The target is a scytalone dehydratase-like domain-containing protein from the leotiomyceta fungi, and the sequence used here may cover just one domain. The site of interest spans helices, strands and loops, mixing hydrophobic side chains with polar and charged ones.

Target sequence: MDPSVGSELAYILKEVTFEWADSYDAKDWNRLRKILAPTLRVDYSEVTGESLKVVSRDEFVGIVSSENFVGDPLVDTQHLVGASRFTRASEDEVQGFHQIRAAHQRYTSPDKTQVEAKGHGHALIRHDYKKIDGKWLLAGLKPTVRWNEYDFEKIFKGH

The binder is a 122-residue nanobody (VHH), which starts as: DVQLVESGGGLVQAGGSLRLSCAASGFTVSDYYMYWGRQAPGKGREWVSGISGRRGTTAYASSVKGRFTISRDNAKNTLYLQMNNLKPEDTALYYCARLKLFYGWIGFFAYWGQGTQVTVSS

The predicted pose of the binder on its target:
């Protein structure tokens, strides 16, 4: 079995994951949409015990961009992507495994002068990439949460 | 117990209109991200429209934008989908859903109803 992907493809895939992370942090949902496959496999089984879910690109973006989640204007985030490794599954499919720390800060009001809560997540996240029409796109996610820090449960509201 | 009961589906001619309702019990709809999805025969599930909790910010799939309107009546704890200028490709089982976020940035899942059938004839 050949080892991981070559350095050029690894760099391309890291840019896909960078766009995923920075689109969340910038709240730029058009950037997020551009790197998503038409459907995504979202596997929360190691976090919730729920079975794999298949969602459309529109559903994924609609949920993430909502004010109940990352779209909440009172919540700032930083998705720090650390070391990565890649495993080719086929000519058109690759898995990337990324160390990730997602920092969250909730403010009390829109002027963002007072912090209400801080919370950080630490995880290994698998991103699944699929080459579609010559372009590598994000087609799946599987997080394995290591731990959450501070008042993570106070970050998102309306659930 | 959380329950979502959809109604208002039926047979309609292309160009027509329908209004779907989702009666919720066991929770307050204005506390959660609520959405409508649909599933056509032999196809995967498609998100149609969502409305955020407290602020009521709406979003739409590109295939329905300008034709469908999501709304809610908090006094009746009910979610609505007004569907105008219906097309045969809108034929599907429509269901409403309540989002539940787990840790926010990592995972989520939804509670959903059993759906109401919409059939658009040409």
């Amino acid at each position: 079995m050949d080892p991981s992907v070559g350095s050029e493809l690894a760099y391309i895939l890291k840019e896909v994951t960078f766009e995923w992370a920075d689109s969340y942090d910038a709240k730029d949902w058009n950037r997020l949409r551009k790197i998503l496959a038409p459907t995504l496999r979202v596997d929360y089984s190691e976090v919730t015990g729920e079975s794999l879910k298949v969602v459309s690109r529109d559903e994924f973006v609609g949920i993430v961009s909502s004010e109940n989640f990352v779209g909440d204007p009172l919540v700032d985030t930083q998705h720090l992507v650390g070391a990565s490794r890649f495993t080719r599954a086929s000519e058109d499919e690759v898995q990337g495994f990324h160390q990730i720390r997602a920092a969250h800060q909730r403010y009390t009001s829109p002027d963002k002068t007072q912090v209400e809560a801080k919370g950080h997540g630490h995880a290994l996240i698998r991103h699944d990439y699929k080459k579609i029409d010559g372009k590598w796109l994000l087609a799946g996610l599987k997080p394995t949460v290591r731990w959450n820090e501070y008042d993570f449960e106070k970050i998102f509201k309306g659930h | 117990d959380v329950q979502l009961v959809e109604s208002g589906g039926g047979l309609v001619q292309a160009g027509g209109s329908l209004r779907l309702s989702c009666a919720a019990s066991g929770f307050t709809v204005s506390d959660y991200y609520m959405y409508w999805g649909r599933q056509a025969p032999g196809k995967g599930r498609e998100w149609v429209s969502g409305i955020s909790g407290r602020r009521g910010t709406t979003a739409y799939a590109s295939s329905v934008k300008g034709r469908f309107t999501i709304s809610r009546d908090n006094a009746k704890n009910t979610l609505y989908l007004q569907m105008n200028n219906l097309k045969p490709e809108d034929t599907a089982l429509y269901y409403c859903a309540r989002l539940k976020l787990f840790y926010g940035w990592i995972g989520f899942f939804a509670y959903w109803g059993q759906g109401t059938q919409v059939t658009v004839s040409s």

Residues are numbered sequentially along each chain, not by an antibody scheme. No experiment stands behind the structures or binding outcomes described here; all are predictions. Each mutant is made from, and compared with, the parent sequence, meaning the best design so far.

The first mutant carries L99->F in CDR3, the binder's third complementarity-determining loop. The starting design cannot be placed reliably on the target, so L99 has no known partners. Following this replacement, the binder is predicted to hold the target about as tightly as the parent sequence, which is retained. Its placement remains uncertain, but the position seems to accept either an aliphatic or an aromatic side chain.

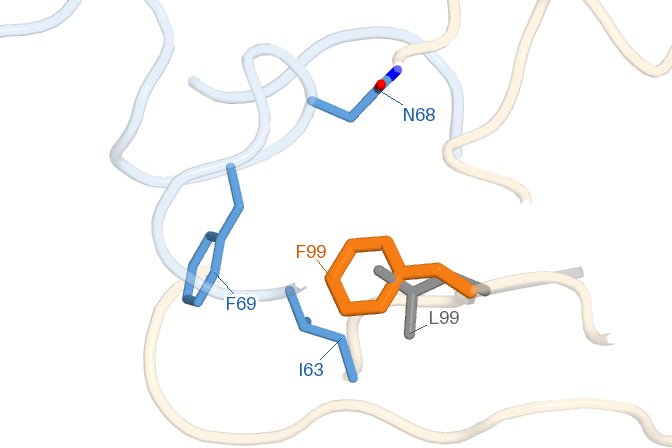
Binder L99->F near target I63, N68 and F69, with the old side chain in gray, the new one in orange and target residues in blue. In every panel, a dashed line is a polar contact in that particular model; the discussion ignores those that don't recur across predictions.

Next, F108->P replaces a CDR3 phenylalanine whose contacts are likewise unknown. Compared with the parent sequence, this mutant shows a predicted loss of affinity and is dropped. No dependable structure explains the loss, though proline both removes the aromatic ring and constrains the backbone, and either could matter.

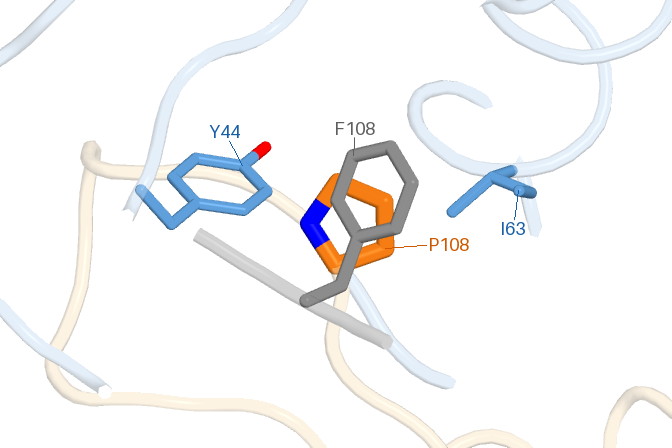
Binder F108->P near target Y44 and I63.

One residue along, F109->Y adds a hydroxyl to another ring with no assigned partners. Against the parent sequence, predicted binding is roughly equivalent, and phenylalanine stays. The complex is still unresolved, with no sign that the extra hydrogen-bonding group is useful.

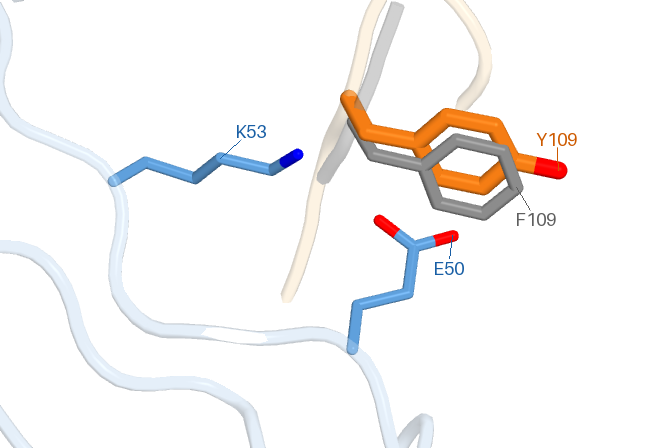
Binder F109->Y near target E50 and K53.

W105->I exchanges a CDR3 tryptophan, also without defined contacts, for a smaller, branched side chain. With this replacement, the binder is expected to bind less tightly, so it is set aside. The mutant has no reliable placement either, but since both residues are hydrophobic, the size or flat shape of tryptophan may be what counts.

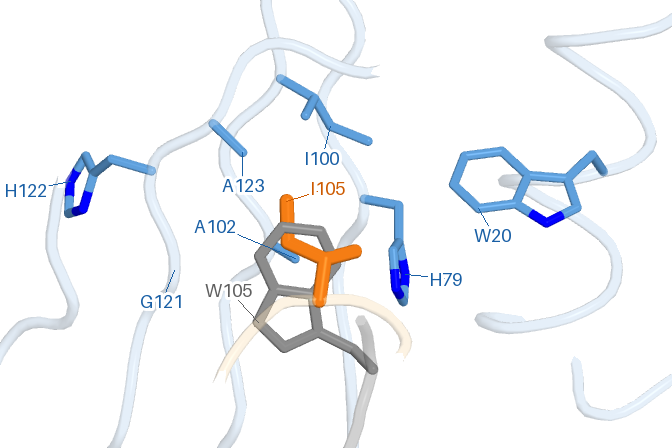
Binder W105->I with nearby target residues including W20, H79, I100 and H122.

Y103->V trades a CDR3 tyrosine, whose partners are unknown, for compact valine. Relative to the parent sequence, the mutant shows essentially no change in computed affinity and is not adopted. Its position on the target stays unclear, although the result suggests that the tyrosine ring gives little net benefit.

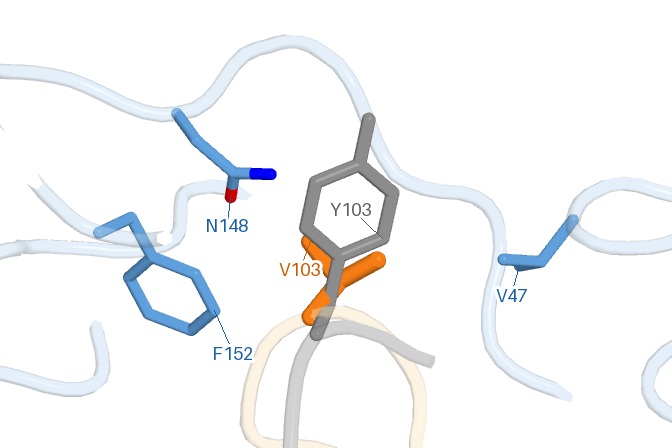
Binder Y103->V near target V47, N148 and F152.

L99->D returns to the CDR3 leucine, still unplaced, and introduces a negative charge. Set against the parent sequence, predicted binding is weaker, and leucine is kept. There are no trustworthy contacts to inspect, but tolerance of phenylalanine and a penalty for aspartate point to a nonpolar environment, where a carboxylate would lose its water without compensation.

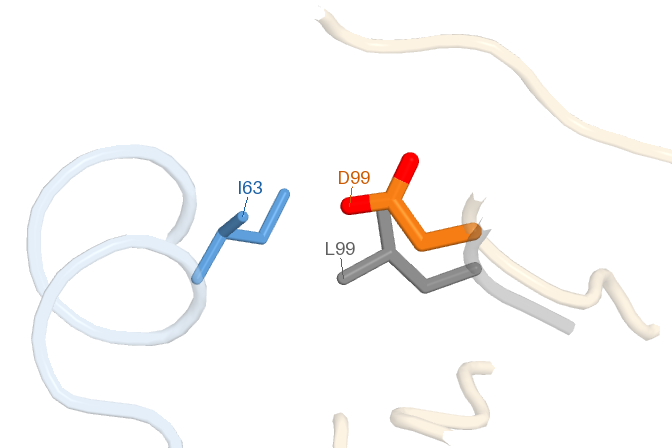
Binder L99->D near target I63.

The next mutant combines Y35->F in CDR1, S52->I in CDR2 and F108->G in CDR3, all at positions without established contacts. After these replacements, the binder is predicted to bind less tightly, and none is carried forward. The complex remains ill defined. Losing the ring at 108 fits the earlier proline result, but two hydroxyls vanish as well, so no single replacement can be blamed.

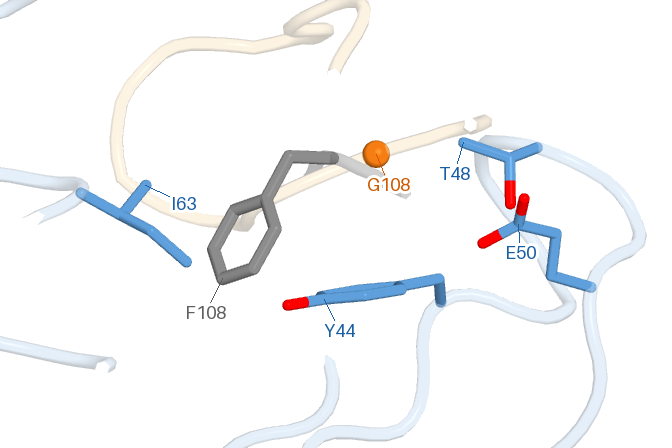
Binder F108->G near target Y44, T48, E50 and I63.

Y103->G removes the side chain altogether from the CDR3 tyrosine, which still has no assigned contacts. In comparison to the parent sequence, this mutant shows a predicted gain in affinity and takes its place. The binder can now be positioned on the target, with G103 just grazing target F152 and E153. Such light contact hardly explains the gain. Since valine makes no difference here, the benefit may come from backbone angles that glycine alone adopts easily, or from clearing more room than valine does.

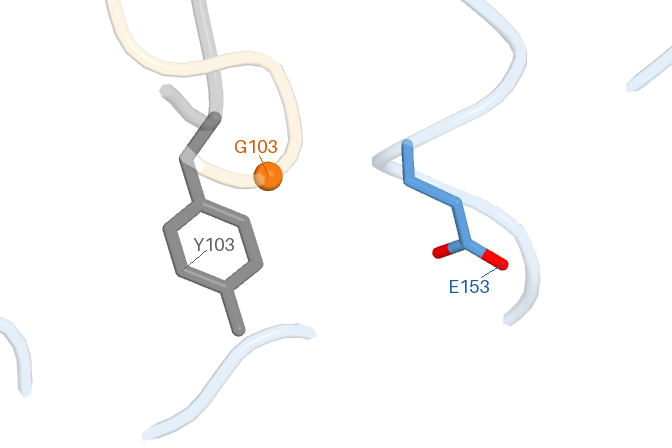
Binder Y103->G near target E153, with the earlier binder superimposed on the mutant.

R55->G in CDR2 comes together with L101->Y and F109->G in CDR3. In the parent sequence, R55 rests against target E67, L101 against target F69 and G158, and F109 against target E50, S51 and K53. Predicted binding for the combination is far stronger, and all three replacements enter the parent sequence.

Binder Y101 now lies against target F156 and hydrogen-bonds to its backbone. G55 only brushes target E67, as G109 does target E50 and K53. Elsewhere, binder K100 gains contact with target E50, while binder D31 leaves target H159, and hydrogen bonds from binder Y35 to target K53 and from binder W105 to target N148 disappear. Shedding two bulky side chains may let the loops settle more favorably, but the credit cannot be divided among the replacements.

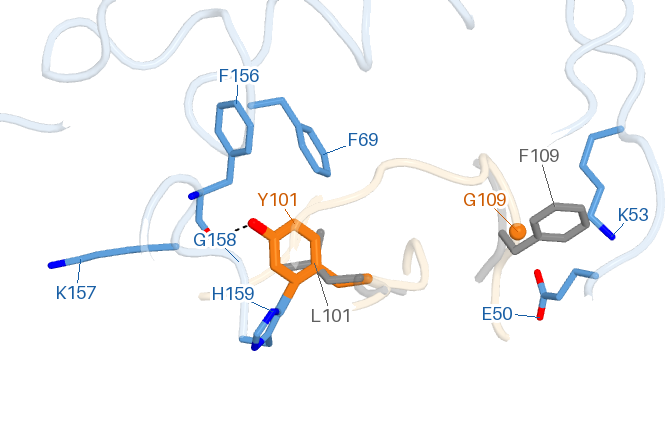
Binder L101->Y and F109->G with target E50, K53, F69 and F156 through H159.

W105->E puts an acid in place of the CDR3 tryptophan, which sits among target Y44, V47, V145 and F152. Following the replacement, the binder is predicted to bind far less tightly, and the mutant is discarded. It no longer has a credible placement. A charged group is probably a poor match for these nonpolar neighbors, and the earlier loss with isoleucine suggests that they favor a broad ring over hydrophobicity alone.

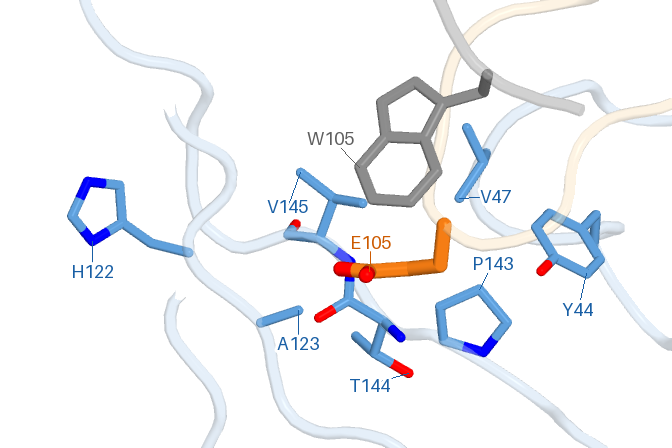
Binder W105->E, overlaid on the parent complex, with target residues including Y44, V47 and V145.

F108->E alters the CDR3 ring that nestles against target V42, Y44, K53, V55, F60 and I63. Compared with the parent sequence, the mutant shows a large loss of computed affinity and is rejected. Its binding geometry becomes uncertain. Although target K53 could in principle pair with glutamate, the patch is mostly hydrophobic, and every mutant lacking this phenylalanine fares worse, consistent with a need to cover that surface.

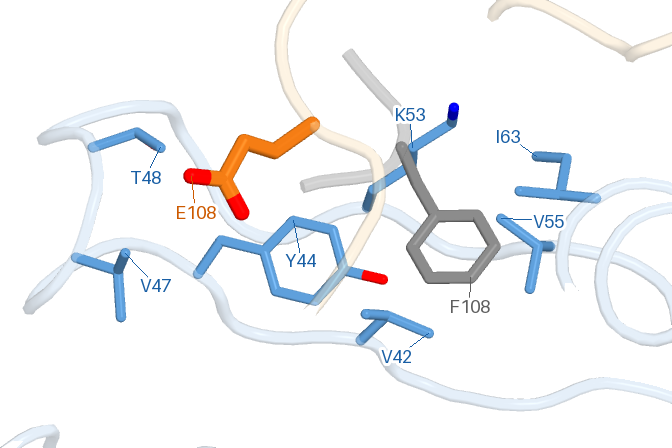
Binder F108->E with target residues including V42, Y44, K53, V55 and I63.

Y101->P replaces the CDR3 tyrosine that touches target F156 and hydrogen-bonds to its backbone. Versus the parent sequence, modelled binding is weaker, so tyrosine stays. P101 contacts target H159 instead. Binder W105 shifts too, leaving target Y44 while touching target G121 and hydrogen-bonding to target N148. Proline's rigid backbone may reshape the loop well beyond its own position.

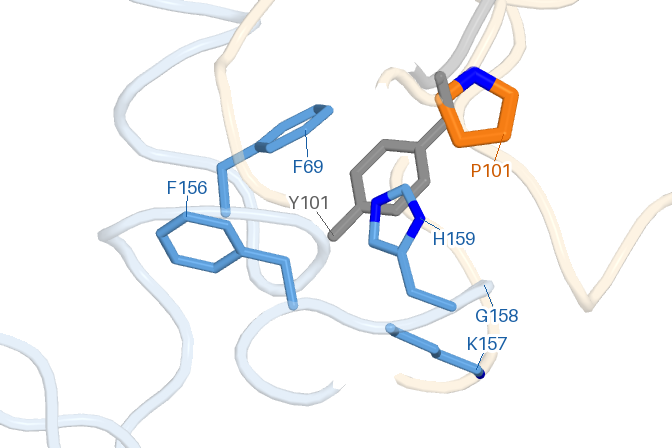
Binder Y101->P near target F69 and F156 through H159.

Y101->Q swaps the same tyrosine, with its hold on target F156, for a flexible amide. This binder is expected to bind about as tightly as the parent sequence, which remains unchanged. Q101 only skims target K157 and G158. Binder D31, W105 and I106 pick up contacts with target H159, N148 and F156, respectively, while binder S52 and W105 lose target S66 and Y44. The tyrosine's interactions thus appear replaceable, and the proline penalty more likely reflects backbone restriction than the missing ring.

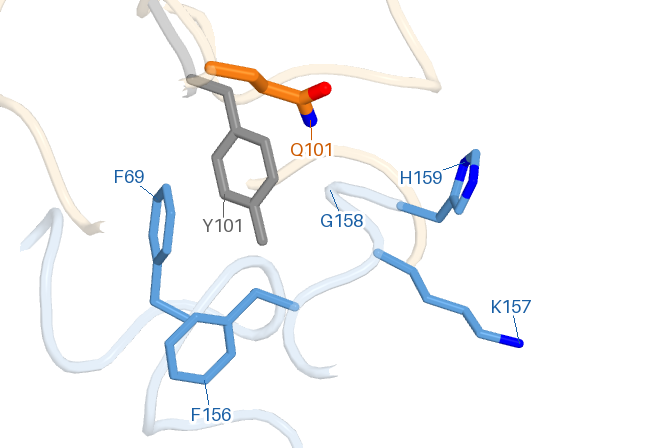
Binder Y101->Q near target F69 and F156 through H159.

In CDR2, G53->H adds a side chain to a glycine whose backbone hydrogen-bonds to target N68. Relative to the parent sequence, the mutant shows a gain in predicted affinity and becomes the new parent. H53 keeps the backbone bond, adds another hydrogen bond to target N68, and leans on target E67 and N68. The backbone of binder G56 now bonds to target E67, binder S52 trades contact with target S66 for E67, and binder Y33 shifts its packing from target G62 to N68. Histidine probably suits this polar loop because its ring offers both a packing surface and hydrogen-bonding nitrogens.

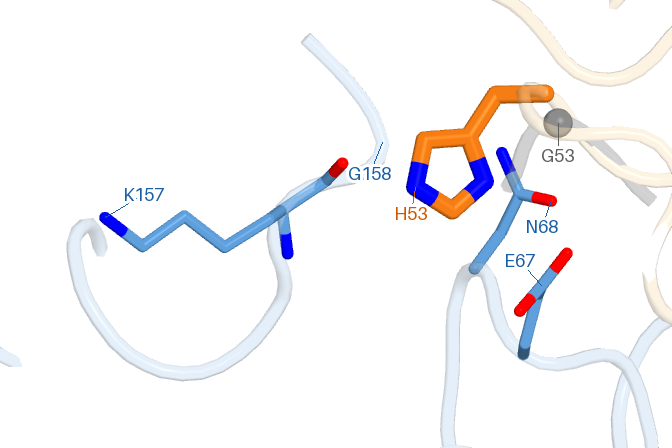
Binder G53->H near target E67, N68, K157 and G158.

Also in CDR2, T57->F replaces a threonine that contacts target S66 and hydrogen-bonds to the backbone of target E67. Against the parent sequence, predicted binding is far weaker, and threonine is retained. The mutant cannot be placed with confidence. Phenylalanine has no hydroxyl to offer and may be too bulky for such a close approach to the target backbone.

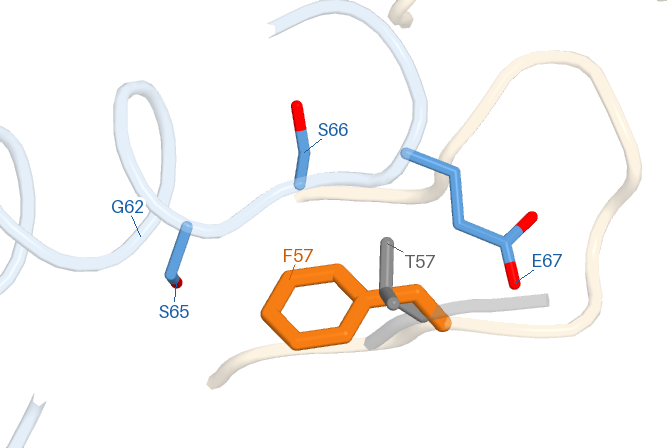
Binder T57->F near target G62, S65, S66 and E67.

The best design overall carries G53->H, R55->G, L101->Y, Y103->G and F109->G. It is predicted to bind far better than the starting nanobody, and its interface is modelled with confidence.

Final sequence: DVQLVESGGGLVQAGGSLRLSCAASGFTVSDYYMYWGRQAPGKGREWVSGISHRGGTTAYASSVKGRFTISRDNAKNTLYLQMNNLKPEDTALYYCARLKYFGGWIGFGAYWGQGTQVTVSS

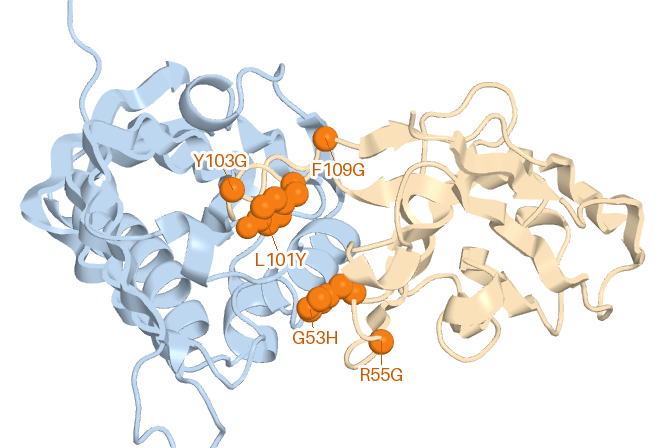
The whole final complex, with the target in pale blue, the binder in pale orange and side chains that differ from the start as orange spheres.

For this target, the predictions favor a hydrophobic CDR3 anchored by two aromatic residues. Binder W105 meets target Y44, V47, V145 and F152, while binder F108 covers target V42, K53, V55, F60 and I63. Binder L99 contacts target I63 and F69, which fits its apparent need for a nonpolar side chain, and binder I106 extends the patch to target V64 and F69.

Around these anchors, the model adds polar links and further packing. Binder K100 forms a salt bridge with target E50, and binder F102 lies against target T48 and E50. Binder Y101 bonds to the backbone of target E153 and F156, and binder Y33 to that of target G62. Even the binder's framework takes part, with W47 against target D58 and E59, and S62 bonded to target D58. Of these binder positions, only 101 is varied, and glutamine serves about as well there.

Along the target loop from S66 to N68, the predictions favor hydrogen-bonding CDR2 residues: histidine at 53 and a small threonine at 57, supported by S52 and the G56 backbone. They also favor glycine at binder 103, while the glycines at 55 and 109 are supported only as part of a combination. They argue against acids at binder 99, 105 and 108, loss of either aromatic anchor, proline at 101 or 108, and a bulky ring at 57.